Side-chain substitutions in a minibinder against TorD

The target is the chaperone protein TorD from Aeromonas salmonicida.

Target sequence: MQEFLATSERRAELYWWFATLFSAELSDKQIAEYDSYDVRSFLKSLSTLDPMRPAVTELNEAIARLLVRDERATALAADFKGLFLADTAVQPYESAHLDASSLGRMQQRLVRLAIDVSAKYPQPVDHLGVELDLMGNLIIRAAEAPSADQREQWLGEQEAVLHGHLLAWFPHFEVACRAADPFGFYGASARLLGVFLTMDANYLSLVKPASSAD

Starting binder sequence: SSSGKSISLMNADELLAEIIETKAEIAEVIANSKGPGDEEANEELRQLKRHLYEAIYIYAFAVRRRKRR

In silico complex, binder last:
Amino acid sequence: MQEFLATSERRAELYWWFATLFSAELSDKQIAEYDSYDVRSFLKSLSTLDPMRPAVTELNEAIARLLVRDERATALAADFKGLFLADTAVQPYESAHLDASSLGRMQQRLVRLAIDVSAKYPQPVDHLGVELDLMGNLIIRAAEAPSADQREQWLGEQEAVLHGHLLAWFPHFEVACRAADPFGFYGASARLLGVFLTMDANYLSLVKPASSAD
Amino acid sequence: SSSGKSISLMNADELLAEIIETKAEIAEVIANSKGPGDEEANEELRQLKRHLYEAIYIYAFAVRRRKRR
């Protein structure tokens, strides 16, 4: 139980980190944090899993280039705008990569769960950042659940969002993002997120077997 | 874990050692497995892989956990 709580806190922090990364431009201070001991140690720990190592290597190389980039905050902000906000951009929305029902399904889920993201996210609720943040919320709900039955319910909700939303479209977004990113920071970040989502899906399958939908 | 100590109580150096050891244990179980139908080995791999993921997740922020805001 103590290990589950500690693991849940770390999982939620990872989902929120990625949510922040893809939801808004980074400040110069935030860019500098990628040279911190904390971020370097985090990336090193991920590289101890063989599937993670190539993605971590790519991201570390992109970070090294970013840290010494001329006008790095302005230049990275231009990358973000070109990649995610322009009319020809890679669309970081589920409905752009699946179908129009994706937005409605996310809206219904948030209503059913009584979750309002509008104060935190101005984007439509099928935005990558919203779906990642929702995972963090559901992870903490499971960690704080007062009973085993409620914990299993919240683990089931995590499985549903991860497989039914995130993993359903993110692989297509990752390919598009990597192809379109001229500098390589967001492309490398998307690759790492893809490996992380697969890792977390495997973890969920080991903690709580997936329930069949009838 | 060979120590029996909960990974939630381990420091960063202990967690890294635990990760390395768990990877070695996974490799050993795979090498000794009778194949895909070896249910005892499959269950042991499930438990070791869960332990490995939990150790990785806990290690990722071990140094900075005192400074979270």

All structures and outcomes described here are computed predictions, and none has been checked by experiment.

Trial 1 makes the substitution R64V in the binder's second helix, where the arginine rests against target D38. Predicted affinity is higher than for the starting design, and this variant becomes the baseline, the design on which further substitutions are made. The valine also lies against D38, so the contacts do not explain the gain.

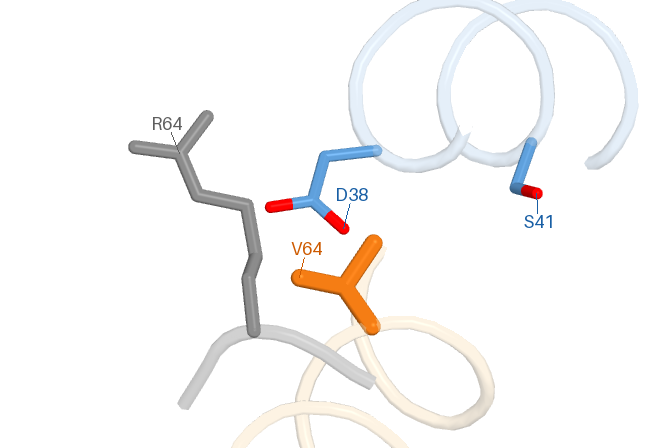
R64V beside target D38 and S41, with the old side chain in gray, the new one in orange and target residues in blue. In every panel, a dashed line is a polar contact in that particular model; the description keeps to bonds found in a majority of the models.

Trial 2 is E54Q, also in the second helix. The glutamate touches target T7 and Y203 and forms a hydrogen bond with the latter. Predicted binding is about the same, and the baseline stays. The glutamine keeps T7 but loses Y203, which suggests that neither the negative charge nor that hydrogen bond contributes much.

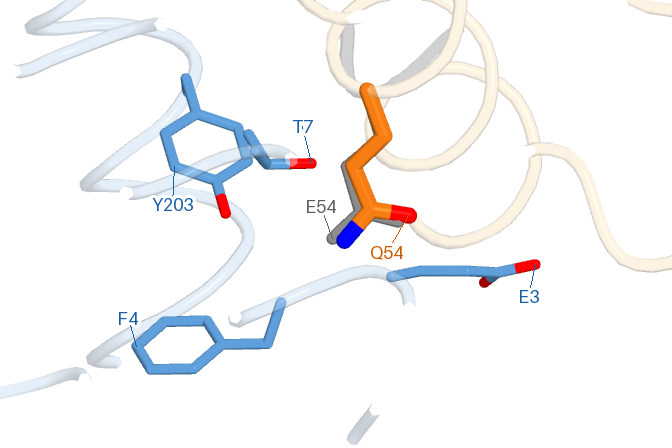
E54Q with target E3, F4, T7 and Y203.

Trial 3 combines S6P + R50I. Binder S6, in a loop near the N-terminus, forms a hydrogen bond with target E3, while R50, in the second helix, lies against target L206 and V207. The pair probably underperforms in silico and is set aside. The isoleucine retains both hydrophobic partners, but the proline only grazes target Q2 and E3, and binder K23 loses its salt bridge to target D50. Proline has no hydroxyl and restricts the backbone, a plausible cost, although the two substitutions cannot be judged separately here.

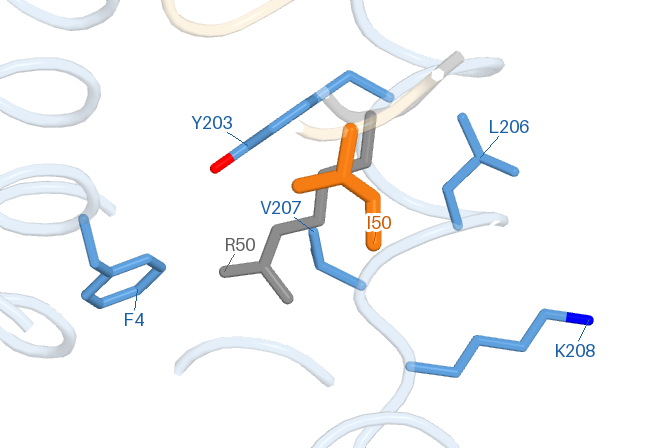
R50I, one of the pair, with target Y203, L206 and V207.

Trial 4 tests A60S in the second helix. The alanine touches target F42 and has a backbone hydrogen bond to target S45. The change is predicted to be harmless but brings no gain, so alanine stays. Serine preserves both interactions, and is probably too similar in size to alter the fit.

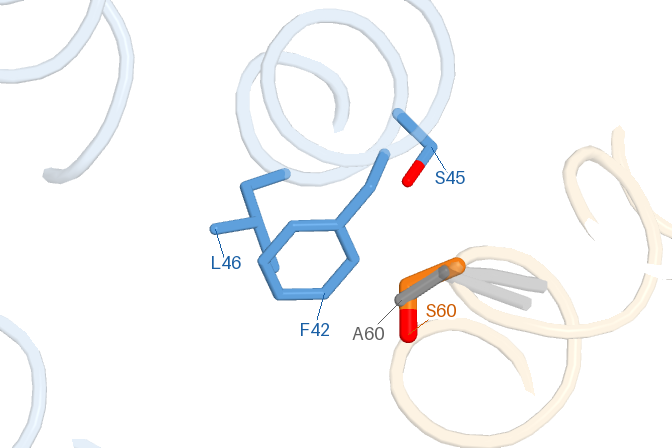
A60S next to target F42, S45 and L46.

Trial 5, A60I, replaces the same alanine beside target F42 and S45. This variant outperforms the baseline in silico and is carried forward. The isoleucine reaches target L14 and L46, and neighboring binder Y59 gains a hydrogen bond to target T48 and a contact with L49. A larger nonpolar side chain likely fills hydrophobic space that alanine and serine leave empty. The gain comes even though binder K23 loses its polar links to target T48 and D50, and binder E54 its hydrogen bond to target Y203.

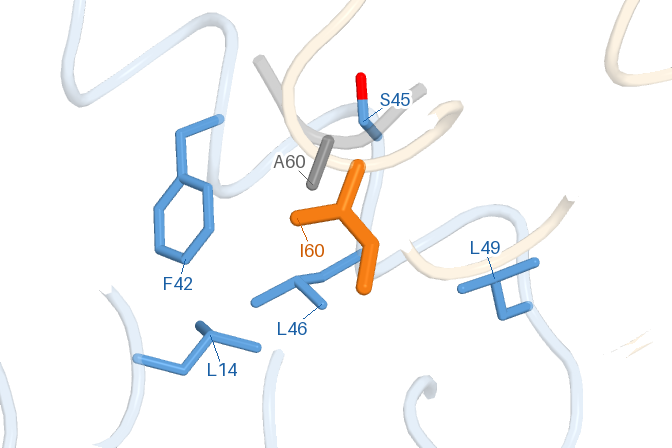
A60I among target L14, F42, S45, L46 and L49.

Trial 6 makes F61Q at the next helical position, where the phenylalanine ring sits against target R10, L14 and F42. Predicted binding is weaker, and the baseline keeps F61. Glutamine holds on to R10 alone, and nearby binder V63 and V64 lose contact with target S41 and D38, respectively. The likely reason is that a flexible polar amide cannot cover a leucine and a phenylalanine as a broad aromatic ring does.

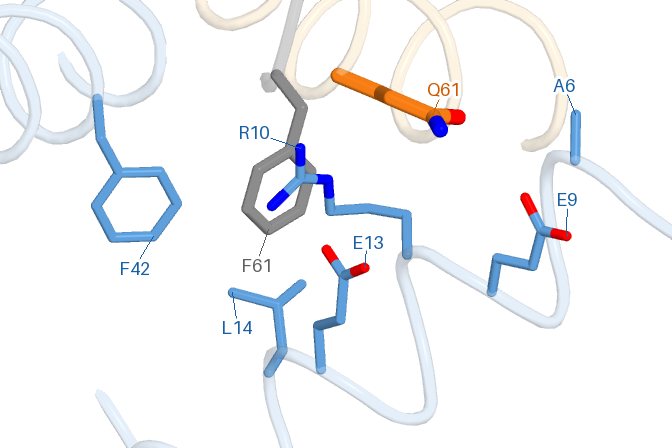
F61Q with target R10, E13, L14 and F42.

Trial 7 pairs E54Q + R65S. Binder E54 touches target T7 and Y203. Binder R65, in the loop after the second helix, forms a salt bridge with target E13 but also lies against the like-charged target R10. Predicted affinity is essentially unchanged, and neither substitution is kept. The glutamine contacts only T7, and the serine forms a hydrogen bond with R10. Removing the arginine takes away an attraction and a repulsion together, which may roughly cancel.

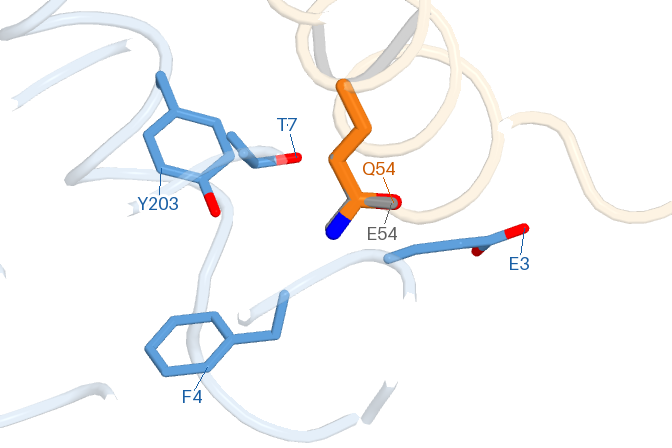
E54Q, one of the pair, near target E3, F4, T7 and Y203.

Trial 8, R65D, reverses the charge of that loop arginine next to target R10 and E13. The variant performs like the baseline in silico and is not adopted. The aspartate makes a salt bridge with R10 in place of the old one with E13, while binder R68 now comes close to target R10. One salt bridge and one repulsion seem simply to have been exchanged for others.

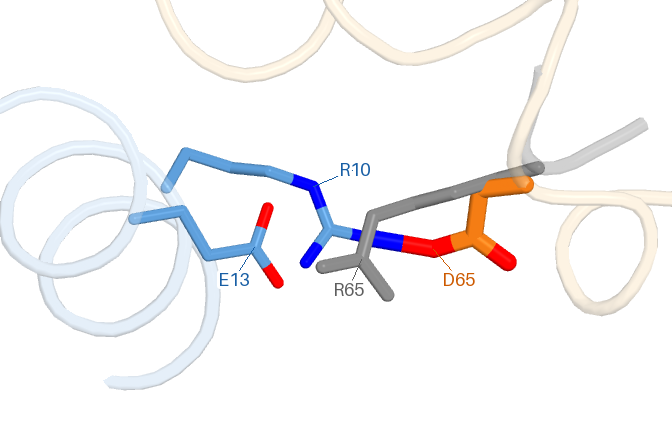
R65D beside target R10 and E13.

Trial 9 is F61Y, which adds a hydroxyl to the ring that contacts target R10, L14 and F42. Predicted binding holds level, and phenylalanine remains. The tyrosine sits differently, against target D38, S41 and F42, with a hydrogen bond to D38 and a backbone hydrogen bond to S45. Both aromatic residues reach F42 and glutamine does not, so a ring against F42 may be what this position needs.

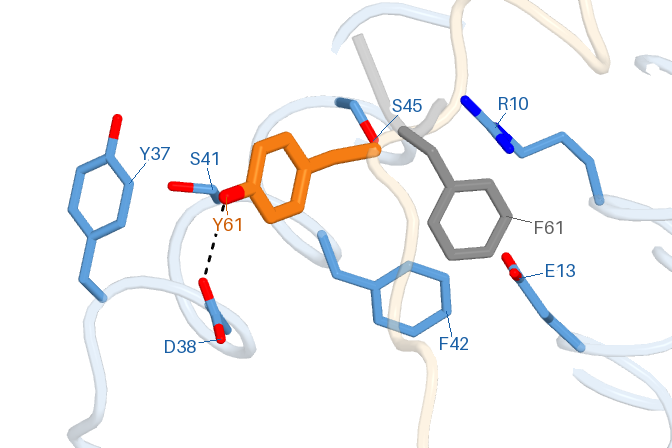
F61Y with target R10, D38, S41, F42 and S45.

Trial 10 introduces E54R, a charge reversal at the glutamate lying on target T7 and Y203. It is predicted to be harmless, with no advantage that would change the baseline. The arginine keeps both partners and adds a contact with target F4, a hydrogen bond to Y203 and a salt bridge with D214. Binder Y53 meanwhile loses its hydrogen bond to target N202. Extra polar contacts need not pay, perhaps because ordering a long side chain and stripping away its water has a price.

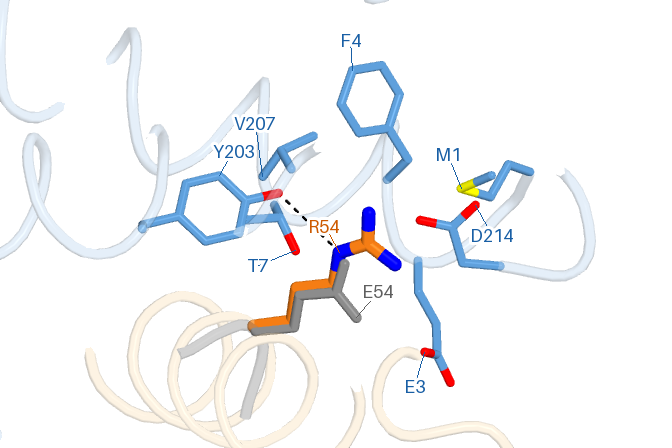
E54R with target F4, T7, Y203 and D214.

Trial 11 takes R65S alone, again removing the arginine that touches target R10 and pairs with E13. Predicted affinity stays about where it was, and the baseline is retained. This time the serine only brushes R10. Since positive, negative and small neutral side chains fare alike, this loop position probably adds little net binding energy in the model.

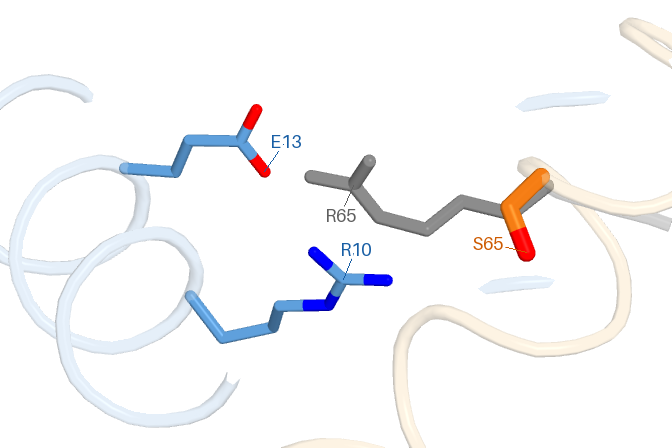
R65S near target R10 and E13.

Trial 12 applies E54Q alone to the baseline that now carries I60, where the glutamate contacts target T7 and Y203. The two designs are comparable in silico, so E54 stays. The glutamine touches both residues, as suits a side chain of nearly the same shape. With both halves of trial 7 neutral on their own, there is no sign that the pair concealed a gain offset by a loss.

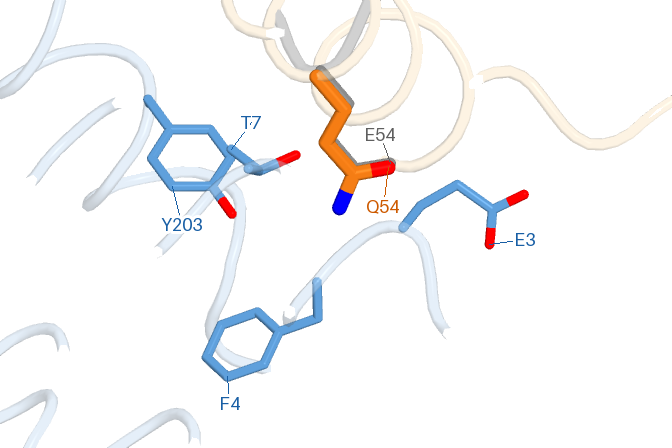
E54Q alongside target E3, F4, T7 and Y203.

Trial 13 combines S8N + V64S. Binder S8, in the N-terminal loop, scarcely reaches target Q2, and binder V64 rests on target D38. Together they leave predicted binding much the same and are not carried forward. The asparagine meets target A6, and the serine stays against D38. Position 64 appears not to require a hydrophobic side chain, although compensation between the two substitutions cannot be excluded.

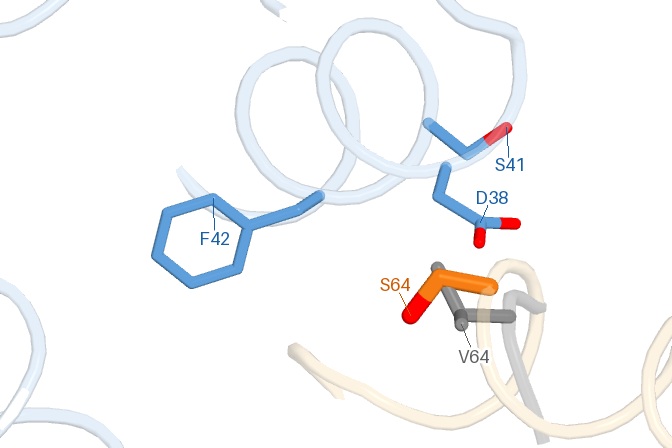
V64S, one of the pair, with target D38, S41 and F42.

Trial 14, V64R, puts the original arginine back in place of the valine against target D38. Predicted affinity is about equal, and valine is kept. The arginine touches D38 and forms a salt bridge with target E13, while approaching the positive target R10. Trial 1 favored valine, yet undoing it has no evident cost here. The baseline has since acquired I60, so the effect of position 64 may depend on its surroundings.

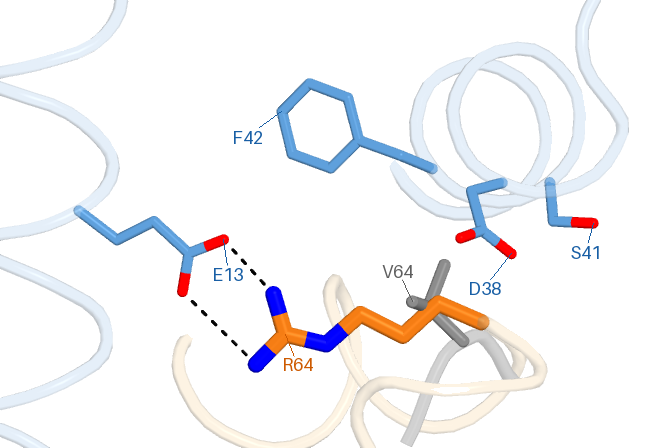
V64R with target E13, D38, S41 and F42.

Trial 15 tests E54H at the glutamate beside target T7 and Y203. It neither outperforms nor underperforms the baseline in silico, and is not kept. The histidine touches target E3, T7 and Y203 and forms a hydrogen bond with T7, while binder Y53 loses its hydrogen bond to target N202. Every residue tried at position 54 reaches T7, and the site seems largely indifferent to charge.

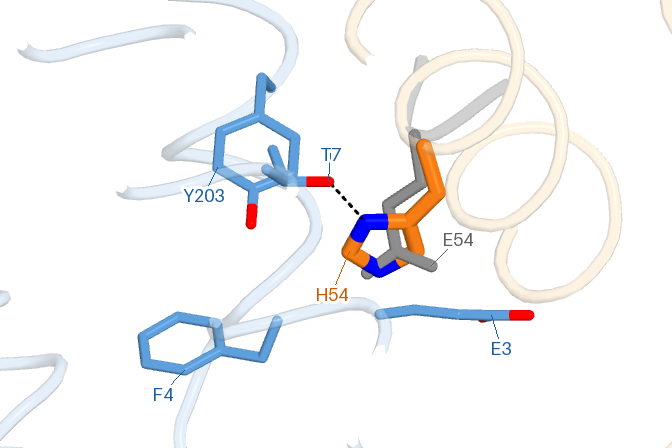
E54H among target E3, F4, T7 and Y203.

Trial 16 joins R50I + V63N, both in the second helix. In the baseline, R50 touches target V207, and V63 lies against target Y37 and S41. Predicted binding is stronger, and the double variant becomes the baseline. The isoleucine contacts both target L206 and V207, whereas the asparagine only skims Y37, S41 and S45. A branched nonpolar residue plausibly suits the leucine and valine better than arginine does, and an amide may be comfortable at the edge of the interface. Neither substitution is tested alone, however, and R50I was also part of the probably harmful pair in trial 3, so the credit belongs to the combination.

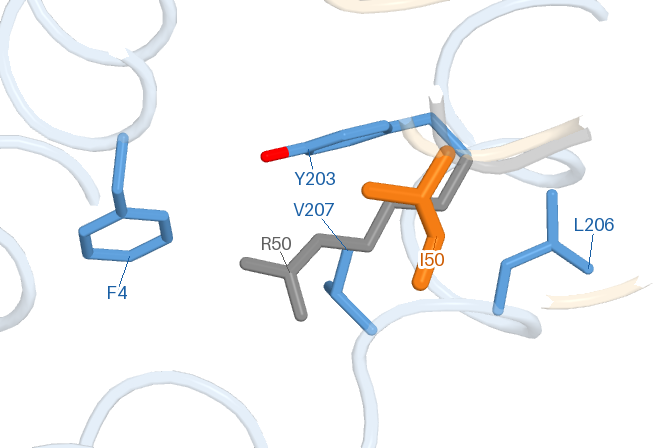
R50I, one of the pair, with target F4, Y203, L206 and V207.

Trial 17 makes R46K in the second helix, where the arginine donates a hydrogen bond to the backbone of target L206. The exchange is predicted to be harmless without being helpful, and R46 remains. The lysine leans on L206 without the hydrogen bond, which suggests that this bond is dispensable or readily compensated.

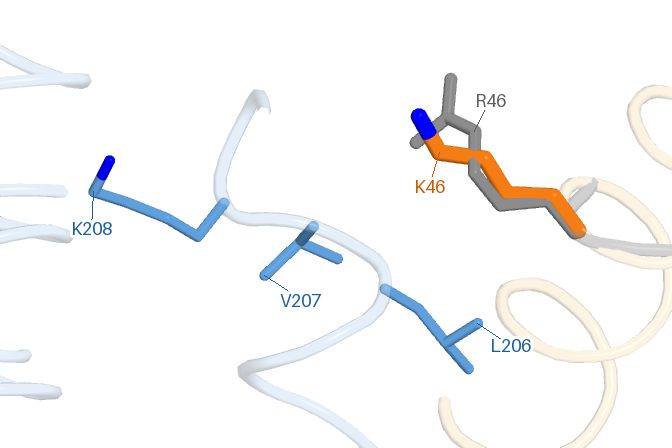
R46K near target L206, V207 and K208.

The best design overall is the one from trial 16, which differs from the start by R50I + A60I + V63N + R64V. It far outperforms the starting design in silico, and its interface is predicted with confidence.

Final binder sequence: SSSGKSISLMNADELLAEIIETKAEIAEVIANSKGPGDEEANEELRQLKIHLYEAIYIYIFANVRRKRR

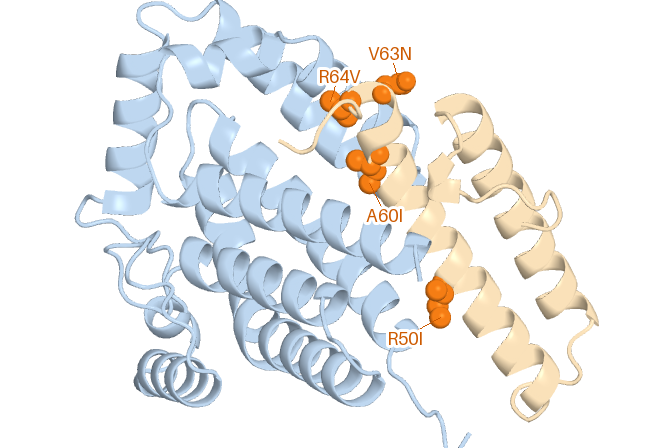
The whole final complex, with the target in pale blue, the binder in pale orange and the side chains that differ from the start as orange spheres.

Against TorD, the predictions favor a helix that presents aromatic and branched nonpolar side chains to the target's helices. Binder Y53 lies on target M199, N202, Y203 and L206. Binder Y57 contacts target T7, R11, L14, F196, M199 and Y203 and forms a hydrogen bond with D200. Binder I56 and Y59 cover target L49, and binder I58 meets target A6. None of these positions is varied, so their importance is inferred from the modelled structure alone.

Among the positions tested, the predictions favor a bulky hydrophobic residue at 60, where isoleucine ends up against target F42, L46 and L49, and an aromatic ring at 61, either phenylalanine or tyrosine, against target F42. They also favor isoleucine at 50, on target L206 and V207, in combination with asparagine at 63. Valine serves at 64, though its advantage depends on context. Binder positions 54 and 65 accept either charge, position 46 accepts lysine as well as arginine, and new hydrogen bonds or salt bridges at 54 and 65 bring no predicted gain. The choices to avoid, on these predictions, are a small side chain at 60, a polar residue without a ring such as glutamine at 61 and, more tentatively, proline at 6, which appears only as part of a pair.